# Mutating a nanobody against ribonuclease VapC

The target is ribonuclease VapC from *Xanthobacter tagetidis*.

Target sequence: MFIDASALVAILNEEPEALLFLRLIEEACLPVTSPVATFETVLAVMRITGWDAGAAQDFVTELLAMLGIAQEPVTPAIASEAVSAFARFGKGRHPAALNLGDCFAYGAARTLGAALLFTGDDFSRTDIARP

Starting nanobody, numbered sequentially along the chain: QVQLQESGGGLVQPGGSLRLSCIASGRTFSIFYMGWFRQVPGKERTFVSGIYLRFGWIYYVNSVKGRFTISRDRAKNTVYLQMNSLKPEDTAVYYCAAREPGSEYLYWGQGTQVTVSS

None of these binders has been made or assayed, so every structure and outcome is a prediction.

## Tyrosine 52 to proline, tyrosine 59 to tryptophan

What happens when these two tyrosines in the binder's CDR2 are replaced?

Result: The variant ranks far worse than the start and has no reliable pose. Tyr52 originally rests against target Leu12, Thr49 and Phe59, while binder Tyr59 lies along a target helix and hydrogen-bonds to its Asp58. Either mutation could be responsible.

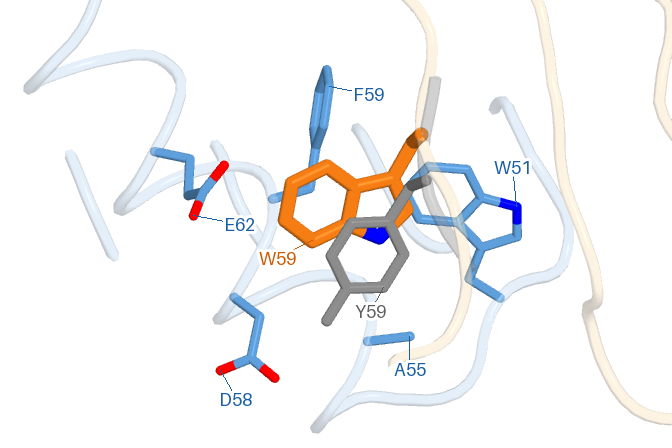
Tyrosine 59 to tryptophan near target Trp51, Asp58 and Phe59, with the old side chain gray, the new one orange and target residues blue. These views use one predicted model apiece and draw its polar contacts as dashes; the discussion ignores those that don't recur across predictions.

## Phenylalanine 32 to lysine

How does a positive charge fare at this CDR1 position?

Result: Predicted affinity decreases sharply, and the binder cannot be placed with confidence. Phe32 contacts target Asn13, Glu14 and Ile48. Although lysine could in principle pair with the glutamate, nonpolar contact appears to matter more here.

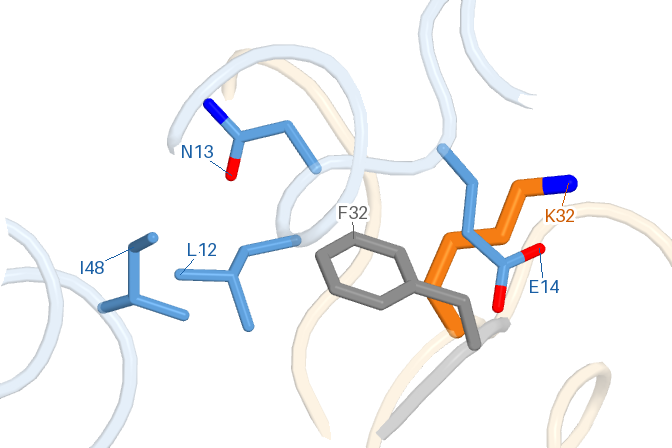
Phenylalanine 32 to lysine beside target Asn13, Glu14 and Ile48.

## Tyrosine 52 to glutamine

What does an amide do in place of this CDR2 ring?

Result: It ranks far worse, with no dependable pose. Glutamine can form hydrogen bonds, but probably cannot replace the ring's broad contact with hydrophobic target Leu12 and Phe59.

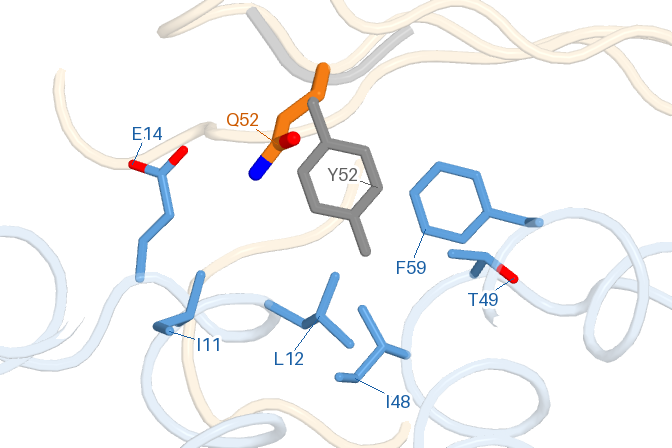
Tyrosine 52 to glutamine, overlaid on the earlier pose, near target Leu12, Thr49 and Phe59.

## Proline 101 to arginine

What follows from adding a long, basic side chain to CDR3?

Result: Predicted affinity increases, and this variant becomes the incumbent, the design on which further mutations are made. Proline only grazes target Asn13, whereas arginine reaches target Glu14 and forms a salt bridge. That charge pairing is the likely benefit, though binder Tyr33 also gains a hydrogen bond to the backbone of target Thr49.

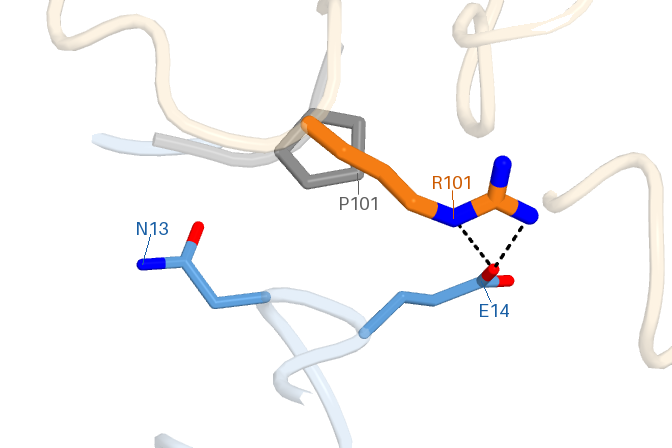
Proline 101 to arginine beside target Asn13 and Glu14.

## Tyrosine 52 to phenylalanine, arginine 99 to tyrosine

What if CDR2 sheds a hydroxyl while CDR3 exchanges a charge for a ring?

Result: The variant ranks about the same, so the incumbent stays. Phe52 gives up a hydrogen bond to the backbone of target Leu12, but retains the ring's contacts and adds target Ile48. Tyr99 loses arginine's hydrogen bonds to the target backbone at Arg47 and Ile48, yet removes a positive charge close to Arg47. Gains and losses may cancel.

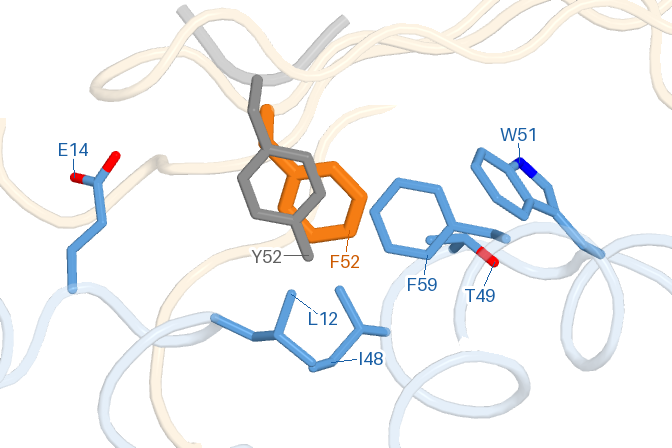
Tyrosine 52 to phenylalanine among target Leu12, Ile48, Thr49 and Phe59.

## Tyrosine 33 to glutamine, arginine 54 to lysine

How does an amide in CDR1 combine with a different base in CDR2?

Result: The pair is far inferior by the score, and its pose is uncertain. In the incumbent, Tyr33 lies against target Thr49 and Trp51 and hydrogen-bonds with both, while Arg54 contacts target Glu14 and Leu19. Losing the ring is the larger chemical change, but neither mutation is isolated.

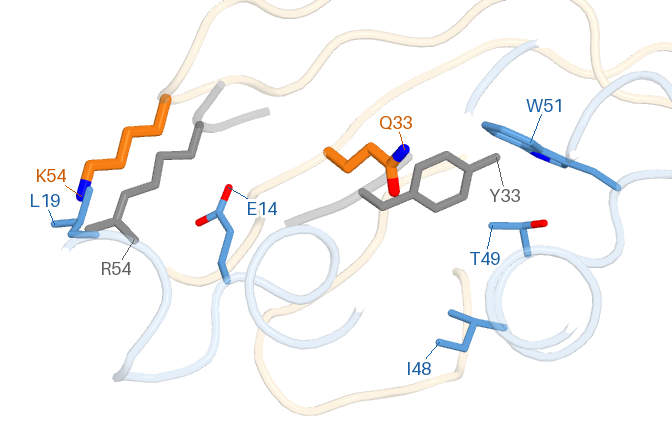
Tyrosine 33 to glutamine and arginine 54 to lysine near target Glu14, Leu19, Thr49 and Trp51.

## Serine 30 to glycine

Does removing this small CDR1 side chain matter?

Result: Predicted affinity is essentially unchanged, and the incumbent keeps its serine. Neither residue makes persistent contact with the target, which probably explains the indifference.

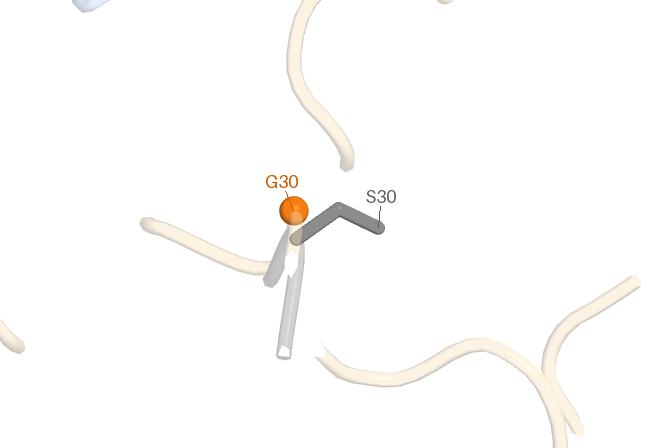
Serine 30 to glycine, with no target residue near enough to draw.

## Arginine 99 to serine

What does a short, neutral side chain do at this CDR3 position?

Result: The variant ranks far worse. Ser99 still hydrogen-bonds to the backbone of target Ile48, but not to that of Arg47. Elsewhere, binder Tyr33 and Tyr52 lose their hydrogen bonds to the target backbone at Thr49 and Leu12, respectively. Some new contacts appear too, suggesting a shifted fit that suits these tyrosines less well.

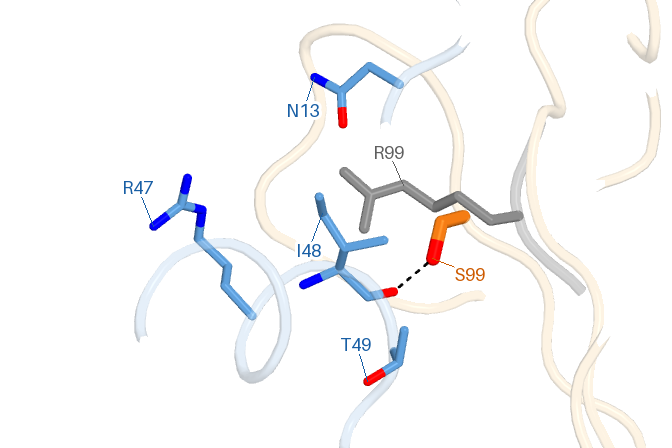
Arginine 99 to serine beside target Arg47, Ile48 and Thr49.

## Tyrosine 52 to valine, arginine 101 to tyrosine

What if a ring leaves CDR2 and another enters CDR3?

Result: This is expected to reduce affinity greatly, and no trustworthy pose emerges. Valine has less surface to offer target Leu12 and Phe59, and tyrosine cannot reproduce the salt bridge to target Glu14. Both losses may contribute.

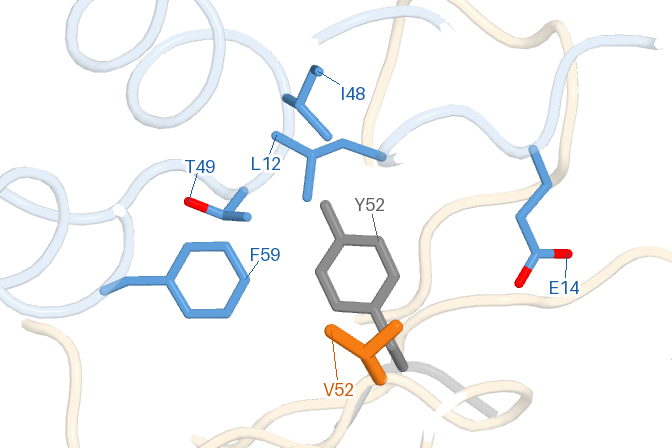
Tyrosine 52 to valine near target Leu12, Thr49 and Phe59.

## Tyrosine 52 to phenylalanine, arginine 99 to serine

How do these two familiar mutations behave together?

Result: The variant is superior by the score and becomes the incumbent, retaining Arg101. Phe52 preserves the contacts with target Leu12, Thr49 and Phe59. Ser99 hydrogen-bonds to the backbone of target Ile48 without placing a positive charge beside target Arg47. Binder Arg101 gains a hydrogen bond to the backbone of target Asn13, and the backbone of binder Arg54 gains one to target Glu14.

Ser99 thus ranks far worse alongside Tyr52 but better alongside Phe52. Perhaps a ring with no hydroxyl to satisfy tolerates a shifted fit, although the contacts do not fully explain the reversal.

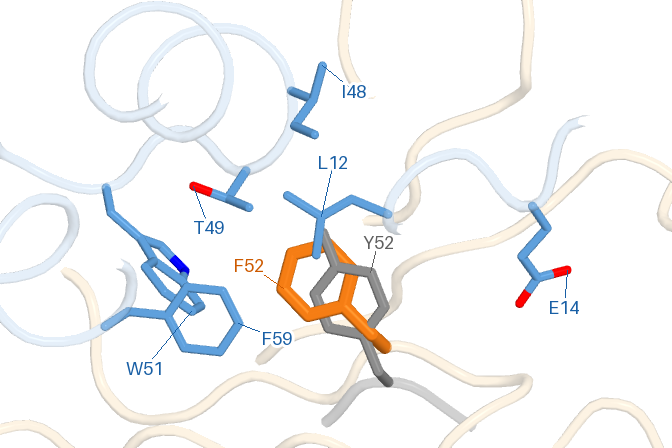
Tyrosine 52 to phenylalanine beside target Leu12, Thr49 and Phe59.

## Phenylalanine 32 to isoleucine, isoleucine 58 to threonine

What comes of smaller, branched side chains in CDR1 and CDR2?

Result: The variant ranks better, and both mutations join the incumbent. Ile32 keeps nonpolar surface against target Asn13, Glu14 and Ile48, while losing Leu12. Thr58 brushes target Phe59, where isoleucine had no lasting contact. Binder Tyr33 and Phe52 now reach target Ile48, and binder Phe55 reaches target Ile11. The rings may be settling closer, but neither mutation can be credited alone.

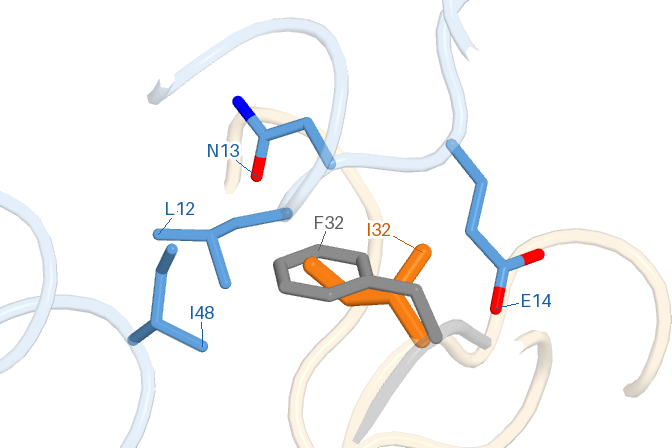
Phenylalanine 32 to isoleucine near target Leu12, Asn13, Glu14 and Ile48.

## Isoleucine 31 to tyrosine, phenylalanine 52 to isoleucine

What if CDR1 takes on a ring and CDR2 a branched chain?

Result: Predicted affinity decreases steeply. Binder residue 31 only skims target Glu14 in either form. Ile52 scarcely reaches target Leu12 and Phe59 and loses Ile48 and Thr49. Position 52 is therefore the likelier cause, suggesting that it needs the ring's shape as well as hydrophobicity.

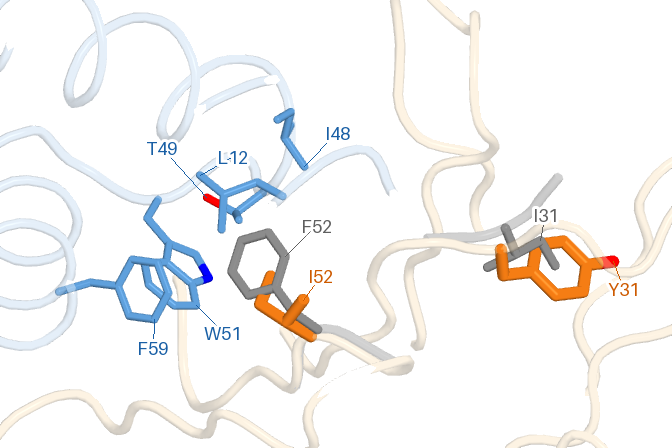
Phenylalanine 52 to isoleucine and isoleucine 31 to tyrosine, with target Leu12, Ile48, Thr49 and Phe59.

## Arginine 54 to isoleucine, tyrosine 59 to isoleucine

How does CDR2 respond to two aliphatic replacements?

Result: The variant is far inferior by the score. Ile54 maintains arginine's contact and backbone hydrogen bond with target Glu14. Binder Ile59 still meets target Trp51 and Phe59, but loses Ala55, Glu62 and Asp58, hydrogen bond included. That smaller footprint is the more plausible cause, though the charge removed at position 54 may also count.

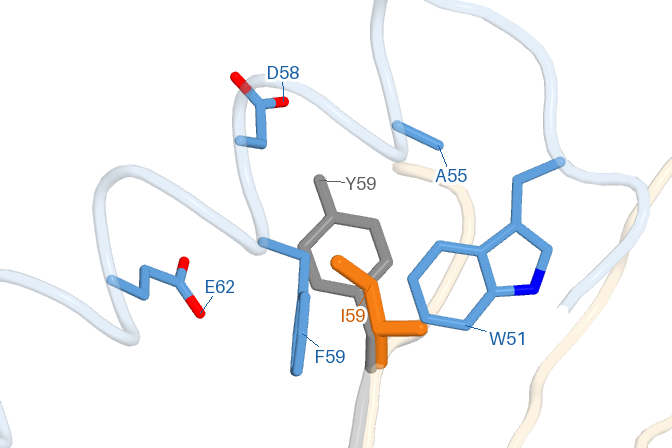
Tyrosine 59 to isoleucine beside target Trp51, Ala55, Asp58, Phe59 and Glu62.

## Tyrosine 59 to tryptophan, serine 99 to glutamate

What do a larger ring in CDR2 and an acid in CDR3 bring?

Result: The variant ranks worse. Tryptophan covers much of tyrosine's patch but loses target Ala55 and the hydrogen bond to target Asp58. Glu99 touches target Ile48 without serine's hydrogen bond to its backbone. Either missing bond could contribute.

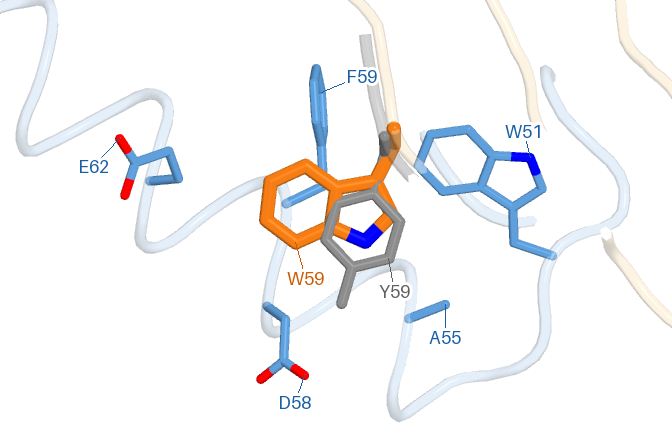
Tyrosine 59 to tryptophan near target Trp51, Ala55, Asp58 and Phe59.

## Glycine 50 to tyrosine

What happens when this CDR2 glycine acquires an aromatic side chain?

Result: The mutation is expected to reduce affinity markedly, and the binder has no well-defined placement. Binder Gly50 lightly touches target Trp51, so there may be no room for a ring between them.

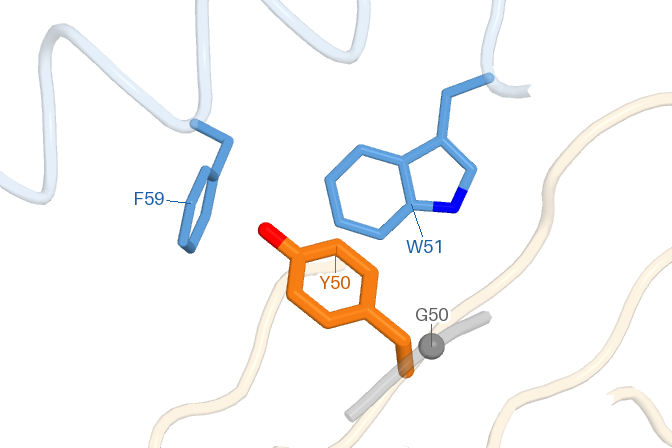
Glycine 50 to tyrosine beside target Trp51 and Phe59.

## Glycine 50 to leucine, arginine 101 to glutamate

What about leucine there, together with a charge reversal in CDR3?

Result: The variant ranks far worse, again without a credible pose. Leucine may crowd target Trp51. Glutamate replaces an arginine that contacts target Asn13, Glu14 and Glu15, probably turning the attraction to Glu14 into repulsion. The two effects cannot be separated.

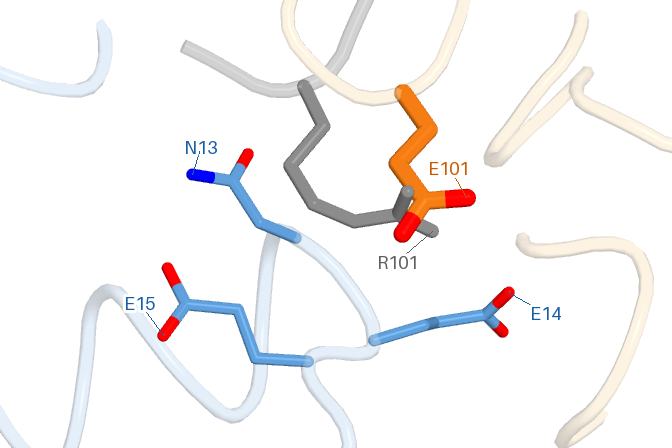
Arginine 101 to glutamate near target Asn13, Glu14 and Glu15.

## Tyrosine 33 to arginine, phenylalanine 52 to histidine

How do more polar residues fare at these CDR1 and CDR2 positions?

Result: Predicted affinity decreases greatly, and the pose is unresolved. The incumbent's Tyr33 and Phe52 together cover target Leu12, Ile48, Thr49, Trp51 and Phe59. A charge and a smaller, polar ring presumably suit this largely hydrophobic surface poorly, though their shares are unknown.

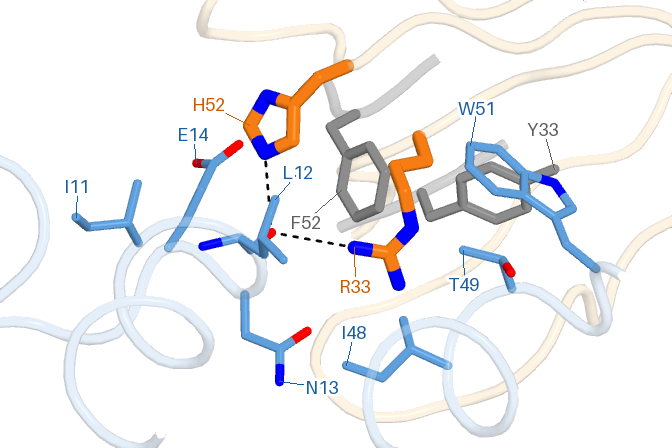
Phenylalanine 52 to histidine and tyrosine 33 to arginine among target Leu12, Ile48, Thr49 and Trp51.

## The final design

The best design ranks far better than the start and has a confidently predicted interface. It carries phenylalanine 32 to isoleucine, tyrosine 52 to phenylalanine, isoleucine 58 to threonine, arginine 99 to serine and proline 101 to arginine.

Final sequence: QVQLQESGGGLVQPGGSLRLSCIASGRTFSIIYMGWFRQVPGKERTFVSGIFLRFGWTYYVNSVKGRFTISRDRAKNTVYLQMNSLKPEDTAVYYCAASERGSEYLYWGQGTQVTVSS

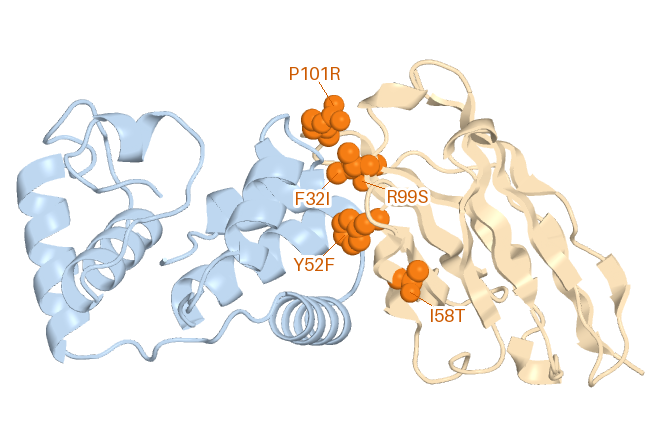
The whole final complex, with the target pale blue, the binder pale orange and side chains that differ from the start as orange spheres.

## What does this target want from a binder?

The predictions favor aromatic residues at the center. Binder Phe52 covers target Leu12, Ile48, Thr49 and Phe59, while binder Tyr33 and Tyr59 combine ring contacts with hydrogen bonds to target Trp51 and Asp58, respectively. Binder Phe55 and Trp57, never varied, extend the hydrophobic contact over target Ile11 and Leu22.

Around that center, they favor positive charge near target Glu14, which forms salt bridges with binder Arg101 and framework Arg74. On the binder they also favor a nonpolar residue at position 32, glycine at 50, and serine at 99 when phenylalanine occupies 52.

They argue against polar or aliphatic replacements for the ring at binder position 52, lysine at 32 and bulk at 50. Replacing the binder's Tyr33, Tyr59 or Arg101 also looks unfavorable, although that evidence comes from paired mutations.